The target is the antibiotic biosynthesis monooxygenase of an Anaerolineae bacterium.

Target sequence, possibly one domain of the protein: MAYLFIRHTVKDYPAWKAAFDSFIEMRRASGEKWYQIFHPTDDPNSLFLLFRWDTLTNVRTFMSNPELKKVMGTAEFTEAPEVPFFLKKYAQGKLS

Starting nanobody, numbered sequentially along the chain: EVQLVESGGGLVQAGGSLRLSCVASGITLGDNLLAWYRQPPGNERDWVATIWFVIEYYADSVKGRFTVSRDNAKNTLYLQMNSLEPEDTATYYCWDEQNKIWGQGTLVTVSS

A model of the two together, with the target as the first chain:
């Protein structure tokens, strides 16, 4: 089980989300299980992305797929992307 | 010793092309988040392009004219600059985000 954290600042979230959604089947087939997208309350184009994947190997293979380059080449970014993190989870909990 | 060394800068006329290279030693560039920045004379360092895995990111001012790439076998990051304009005149630096290191820079001068 692997997690990936990415920080992107995009020009227009709806346009970026359309591109992101356009390859959901490729992501599912490659091993993506779950995602969450967050933004600061005062900046809807500053994206904080958390992904859960079945394995680190599968996420690295997916990130090397030329088809990803093709799809993401249509997205527009206003700032240099920040360092991504490949993560393992220590814990999670529900308090209710 | 970890180093990034840029080369390929020079004087070129507007409309021309240059290819910059950034050779890494002491580290493997691999799939790192690698970037080109530029500093025009008397100005701050501006982001130009980034490559991470196969994903390429470009500043609006260079999109369609510049192409970032890497050759992992040569441990080298490239910037192909086409249709150069006088506004592209700057010292160009490579940056490895994971290792937090800058190259020394290579000067590009575009004459009108």
């Amino acid at each position: 089980m692997a997690y990936l954290f990415i920080r992107h600042t995009v020009k227009d979230y709806p346009a970026w989300k359309a591109a992101f959604d356009s390859f959901i089947e490729m992501r599912r087939a490659s091993g993506e299980k779950w995602y969450q997208i967050f933004h600061p309350t005062d900046d809807p184009n500053s994206l904080f992305l958390l992904f859960r994947w079945d394995t680190l190997t599968n996420v690295r293979t997916f990130m090397s797929n030329p088809e990803l380059k093709k799809v993401m080449g249509t997205a527009e970014f206003t700032e240099a992307p920040e360092v991504p993190f490949f993560l393992k989870k220590y814990a999670q909990g529900k308090l209710s | 010793e970890v180093q990034l060394v840029e080369s390929g800068g020079g004087l070129v006329q507007a409309g021309g092309s240059l290819r910059l290279s950034c050779v890494a030693s002491g580290i493997t560039l691999g799939d790192n988040l690698l970037a080109w920045y530029r500093q025009p004379p008397g100005n701050e360092r501006d982001w130009v392009a980034t490559i991470w895995f196969v994903i390429e990111y470009y500043a609006d001012s260079v999109k369609g004219r510049f192409t970032v790439s890497r050759d992992n076998a040569k441990n080298t990051l490239y910037l192909q600059m086409n249709s150069l304009e006088p506004e592209d005149t700057a010292t160009y630096y490579c940056w490895d985000e994971q290792n937090k290191i800058w190259g020394q820079g290579t000067l590009v001068t575009v004459s009108s």

All structures and binding changes described here are computational predictions, and none is an experimental observation.

The first step combines Leu33Lys in CDR1 with Trp52Asp and Phe53Gln in CDR2, and is predicted to be very harmful. In the parent, here the starting design, Leu33 lies against target Pro81 and Pro84, Trp52 against target Leu4, Ile6, Met63 and Pro84, and Phe53 against target Arg60, Met63 and Phe86. The variant has no reliable bound pose. Charged and polar groups probably suit this largely nonpolar surface poorly, although the three effects cannot be separated.

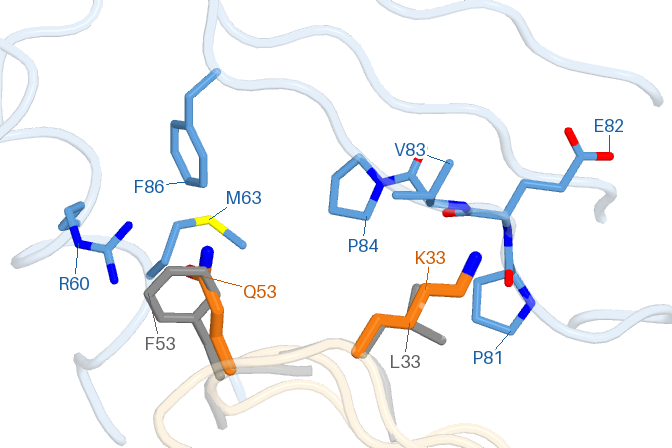
Phe53Gln and Leu33Lys, laid onto the parent's pose near target Met63, Pro81, Pro84 and Phe86, with old side chains gray, new ones orange and target residues blue. Each close-up shows one of several predicted models, with close polar atoms joined by dashes; only those that persist from model to model count as bonds in the text.

Glu97Gln, in CDR3, is predicted to be harmless, leaving binding about the same. Glutamine touches target Val83 just as glutamate does, while binder Leu33 loses contact with target Pro81. Removing the charge alone seems to bring no benefit, and the parent is kept.

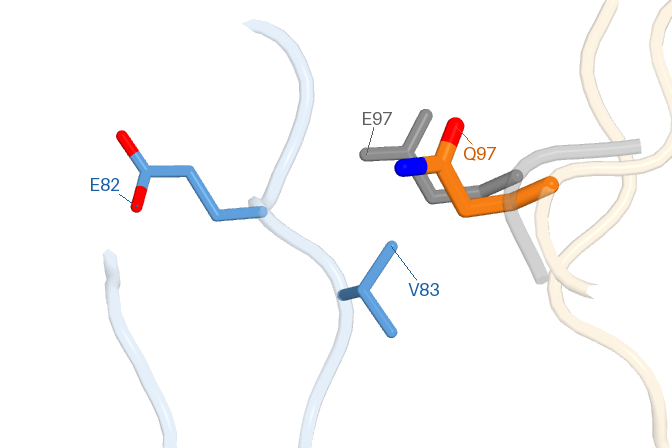
Glu97Gln beside target Glu82 and Val83.

With Trp52Phe, Phe53Val and Tyr57Ser together, predicted affinity falls steeply. The parent's Tyr57 hydrogen-bonds to target His8 and rests against that residue, Phe77 and Pro81. All three mutations shrink aromatic side chains of CDR2, which plausibly leaves too little surface to hold the target. No dependable pose emerges to show which loss matters most.

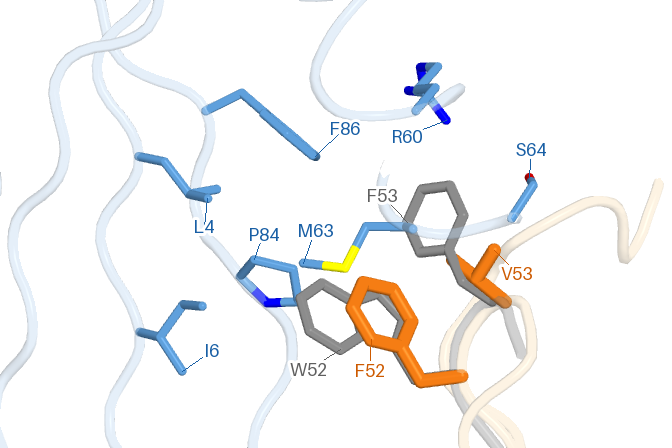
Trp52Phe and Phe53Val with target Leu4, Ile6, Met63, Pro84 and Phe86.

The next step, Phe53Ile with Tyr57Ser and Glu97Thr, is predicted to destabilize the complex severely. Again the binder cannot be placed with confidence. The variant shares with the preceding one the removal of the rings at positions 53 and 57, a likely cause, and the effect of threonine remains unknown.

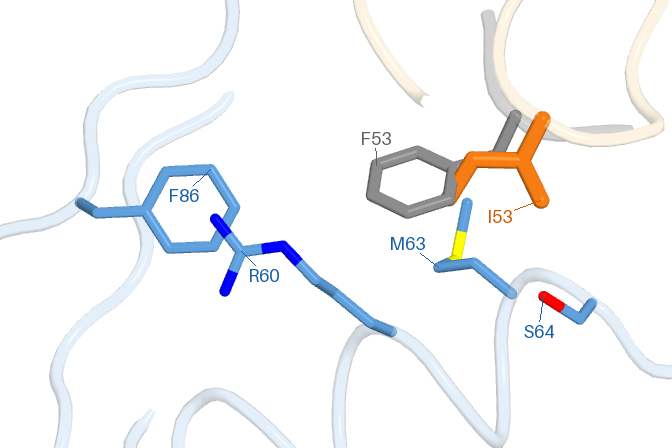
Phe53Ile near target Arg60, Met63 and Phe86.

Phe53Lys alone is predicted to bind far worse, and no convincing pose is found. Lysine would put a flexible, positively charged chain where the ring meets target Met63 and Phe86, close to the equally positive target Arg60. Lost packing and charge repulsion may both contribute.

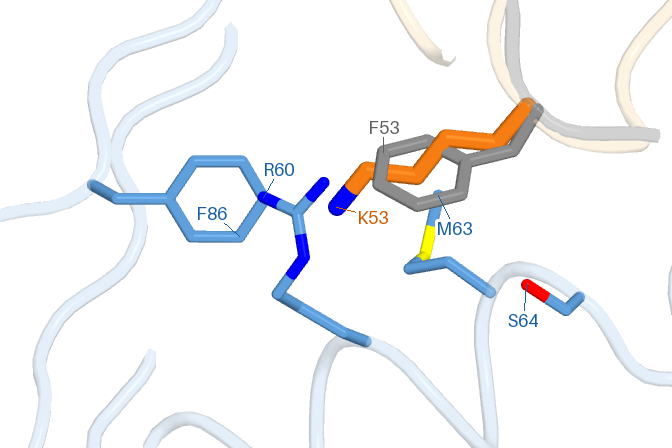
Phe53Lys, laid onto the parent's pose beside target Arg60, Met63 and Phe86.

Phe53Leu is predicted to be harmful, though less so than lysine. Leucine keeps the contact with target Met63 but does not reach Arg60 or Phe86. Binder Trp52 also parts from target Leu4 and Ile6, and binder Leu33 shifts from target Pro81 toward Glu82 and Val83. Hydrophobicity alone thus appears insufficient at a site that accommodates a broad, flat ring.

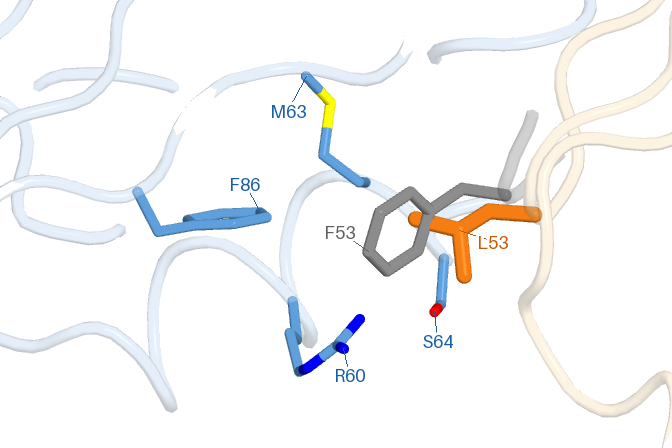
Phe53Leu beside target Arg60, Met63 and Phe86.

Predicted affinity falls sharply with Glu56Trp in CDR2. The glutamate forms a salt bridge with target Lys69, whereas tryptophan merely lies against it. Nearby, binder Val54 loses its backbone hydrogen bond to target Met63 and its contact with Lys69, and binder Trp52 leaves target Leu4. The mutation seems both to remove a charge pair and to unseat the loop.

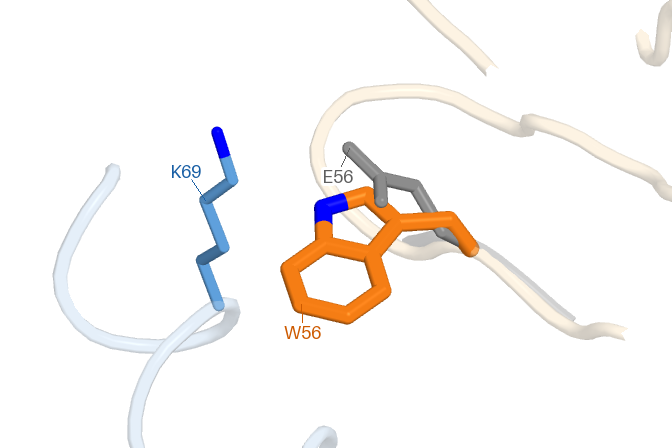
Glu56Trp next to target Lys69.

Glu97Val is predicted to stabilize the complex. Valine retains the contact with target Val83, which binder Leu33 now touches as well. Since glutamine makes no difference here, the gain probably comes from matching a compact nonpolar side chain to a nonpolar partner, beyond simply removing the charge. This variant becomes the parent.

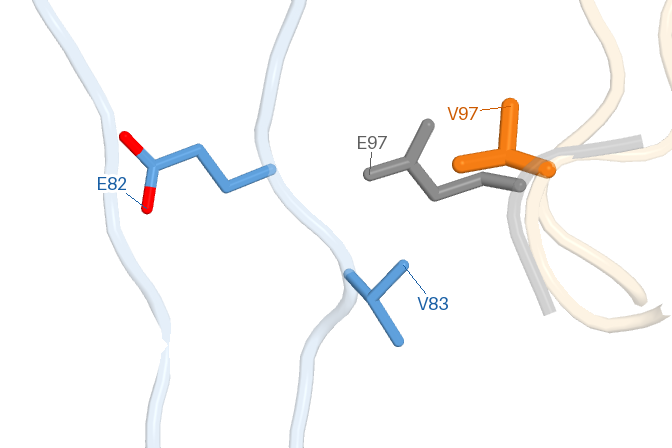
Glu97Val beside target Glu82 and Val83.

Val54Pro, in CDR2, is predicted to be very harmful. Val54 makes a backbone-to-backbone hydrogen bond with target Met63 and lies against target Ser64, Leu68 and Lys69. Proline lacks an amide hydrogen and restricts the backbone, and either property could disrupt this arrangement. The variant yields no trustworthy pose in which to check.

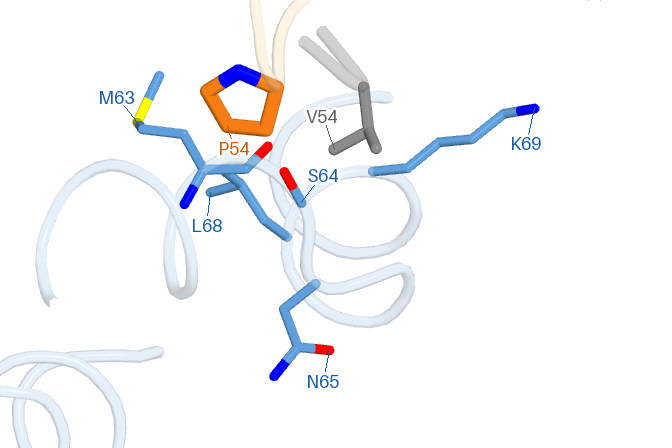
Val54Pro, laid onto the parent's pose near target Met63, Ser64, Leu68 and Lys69.

A step joining Trp52Phe, Tyr58Trp and Val97Tyr is predicted to bind worse. Phe52 keeps target Met63 and Pro84 and adds Phe86, but no longer reaches the strand residues Leu4 and Ile6. Binder position 58 only grazes target Phe77 with either side chain, and Tyr97 still touches target Val83. A salt bridge appears between binder Lys63 and target Glu76 without offsetting the decline. The smaller ring at 52 is a plausible cause, but it is not tested alone.

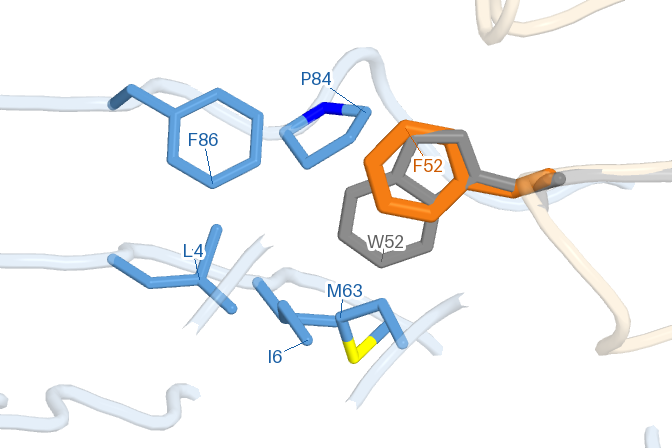
Trp52Phe with target Leu4, Ile6, Met63, Pro84 and Phe86.

Thr50Arg, in CDR2, is predicted to destabilize the complex strongly. Threonine sits against target Pro81, while arginine contacts Ala80 instead. The surrounding binder residues rearrange: Leu33 loses target Pro81 and Val83, Trp47 loses target Glu79, and Trp52 and Tyr57 pick up new contacts along the same target loop. The long, charged side chain probably does not fit the space that threonine fills.

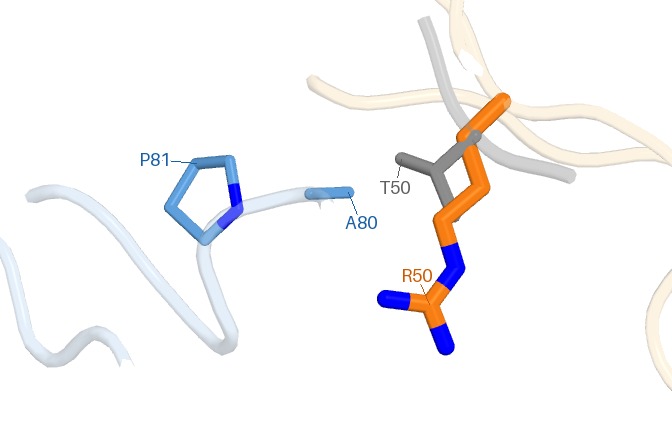
Thr50Arg beside target Ala80 and Pro81.

With Phe53Asp, Tyr57Thr and Val97Ile, predicted affinity falls far below the parent's, and the binding pose is unresolved. Aspartate could in principle pair with target Arg60, but cannot supply the packing of a ring, and threonine is probably too short to reach target His8 as tyrosine does. The conservative change at 97 cannot be judged in this company.

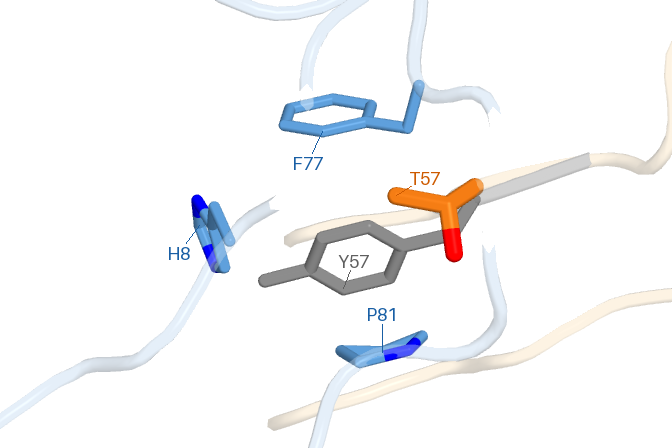
Tyr57Thr, laid onto the parent's pose near target His8, Phe77 and Pro81.

Leu33Met and Leu34Val in CDR1, together with Ile55Leu in CDR2, are predicted to be helpful. Leu33 in the parent touches target Pro81 and Val83, while Met33 extends along Pro81, Glu82 and Pro84. Position 34 has no persistent target contact before or after, and Leu55 keeps target Leu68 but gives up Met63. Binder Val54 gains target Asn65, and binder Lys63 forms a salt bridge with target Glu76. Flexible methionine may follow the proline-rich loop more closely, but the credit belongs to the set. All three mutations pass into the new parent.

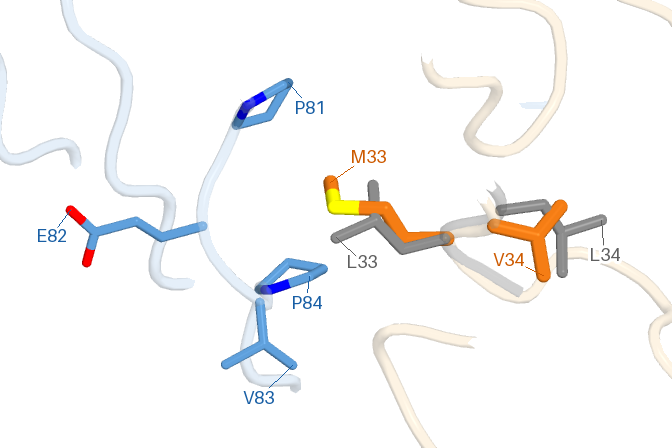
Leu33Met and Leu34Val near target Pro81, Glu82, Val83 and Pro84.

The combination of Thr50Met, Phe53Tyr and the reversion Leu55Ile is predicted to bind much worse. The mutated positions explain little: Met50 still touches target Pro81, Tyr53 keeps the partners of phenylalanine, and Ile55 regains target Met63. Elsewhere, binder Met33 loses target Pro81, Trp52 trades target Leu4 for Phe86, and Val54 loses target Asn65. Added bulk at 50 or the hydroxyl at 53 may displace these neighbors, but the cause is uncertain.

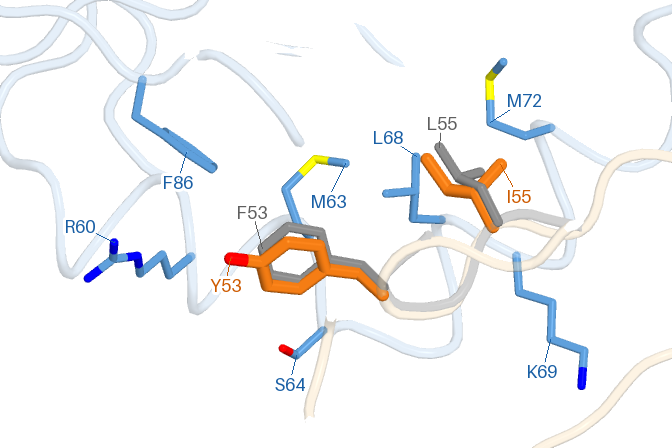
Phe53Tyr and Leu55Ile near target Arg60, Met63, Leu68 and Phe86.

Asp31His in CDR1, with Thr50Trp and Tyr57His, is predicted to be highly harmful. Position 31 is marginal in both parent and variant. Trp50 spreads over target His8, Phe77, Ala80 and Pro81, much of it the surface that Tyr57 covers in the parent. His57 lacks the hydrogen bond to target His8 and bonds instead to the backbone of target Ala75, while binder Trp47 loses target Pro81. The large ring at 50 may crowd out its neighbors, showing that new contacts need not mean a better fit.

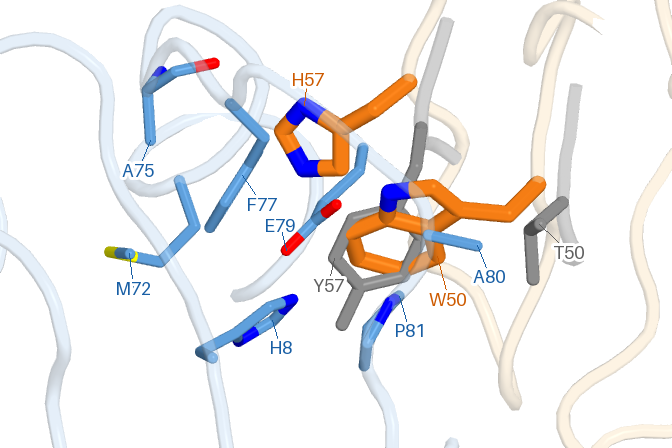
Tyr57His and Thr50Trp with target His8, Ala75, Phe77, Ala80 and Pro81.

Predicted affinity falls with Val97Gln. Glutamine still touches target Val83 and even adds a hydrogen bond to the backbone of target Pro81. However, binder Met33 slips from target Pro84 to Val83, Trp52 loses target Leu4, and Phe53 loses target Phe86. The polar bond apparently does not repay the lost packing, consistent with the earlier advantage of valine over glutamate.

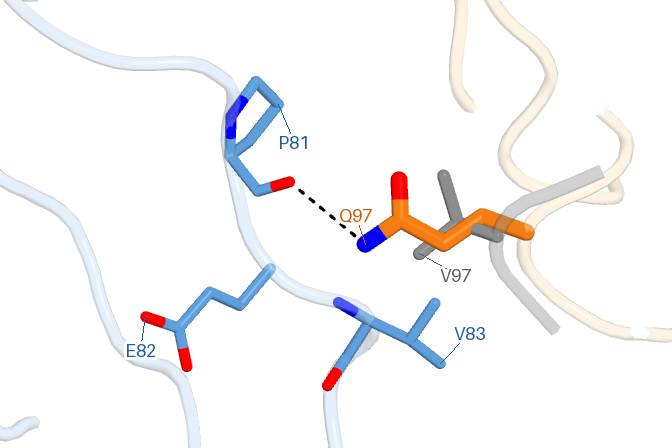
Val97Gln beside target Pro81, Glu82 and Val83.

Met33Asp is predicted to destabilize the complex greatly. Aspartate touches only target Val83, abandoning Pro81, Glu82 and Pro84. Binder Tyr57 loses its hydrogen bond to target His8, binder Trp52 leaves target Leu4, and the salt bridge to target Glu76 disappears. A short acid is probably a poor match for proline rings with the negatively charged target Glu82 alongside.

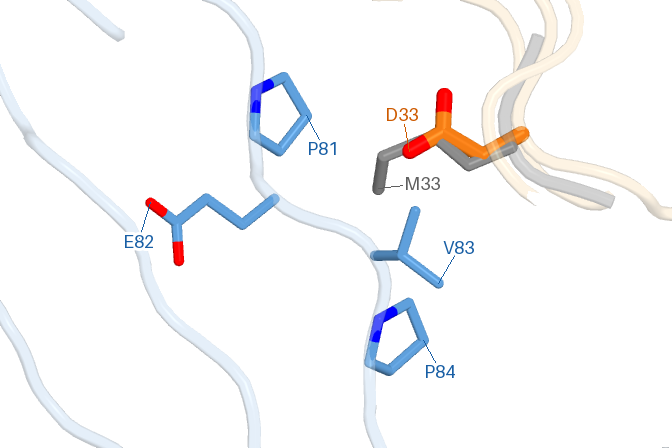
Met33Asp beside target Pro81, Glu82, Val83 and Pro84.

Phe53Thr is predicted to bind far worse. Threonine touches target Met63 and hydrogen-bonds to its backbone, but leaves Arg60 and Phe86 uncovered. As with leucine at this position, binder Trp52 loses target Leu4 and Ile6, suggesting that the Phe53 ring also helps keep its neighbor seated.

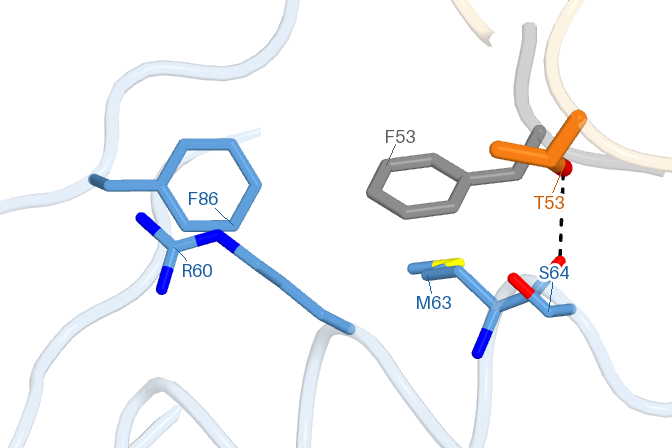
Phe53Thr beside target Arg60, Met63 and Phe86.

The best design overall carries Leu33Met, Leu34Val, Ile55Leu and Glu97Val. It is predicted to bind far better than the starting nanobody, with a confidently modelled interface.

Final sequence: EVQLVESGGGLVQAGGSLRLSCVASGITLGDNMVAWYRQPPGNERDWVATIWFVLEYYADSVKGRFTVSRDNAKNTLYLQMNSLEPEDTATYYCWDVQNKIWGQGTLVTVSS

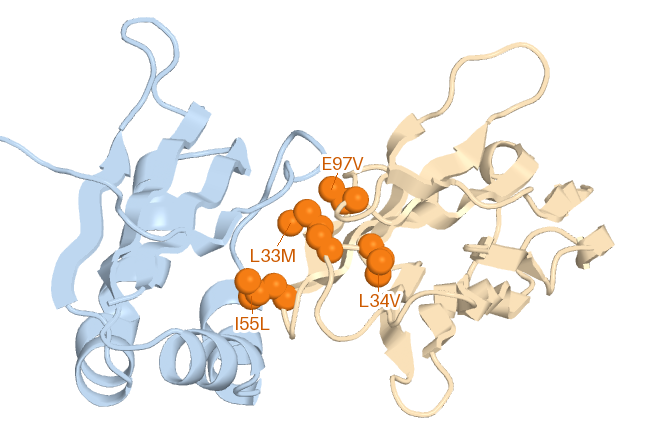
The whole final complex, with the target pale blue, the binder pale orange and side chains that differ from the start as orange spheres.

Against this target, the predictions favor an interface carried by the aromatic residues of CDR2: Trp52 reaching target Leu4 and Ile6, Phe53 spanning target Arg60, Met63 and Phe86, and Tyr57 hydrogen-bonding to target His8. The evidence is firmest for Phe53, as the other two are changed only in combinations. Beside them, the predictions favor Val54 with its backbone bond to target Met63, an aliphatic residue at 55 against target Leu68, and Glu56 paired with target Lys69.

Along the target loop from Glu79 to Pro84, the favored binder residues are the framework Trp47, left unchanged throughout, a small threonine at 50, and nonpolar side chains at 33 and 97, with methionine and valine in the best design. The predictions argue against smaller or charged residues at 53, proline at 54, bulk at 50, an acid at 33 and replacing the salt bridge at 56 with a large ring. An extra hydrogen bond is not favored when it comes at the expense of nonpolar packing.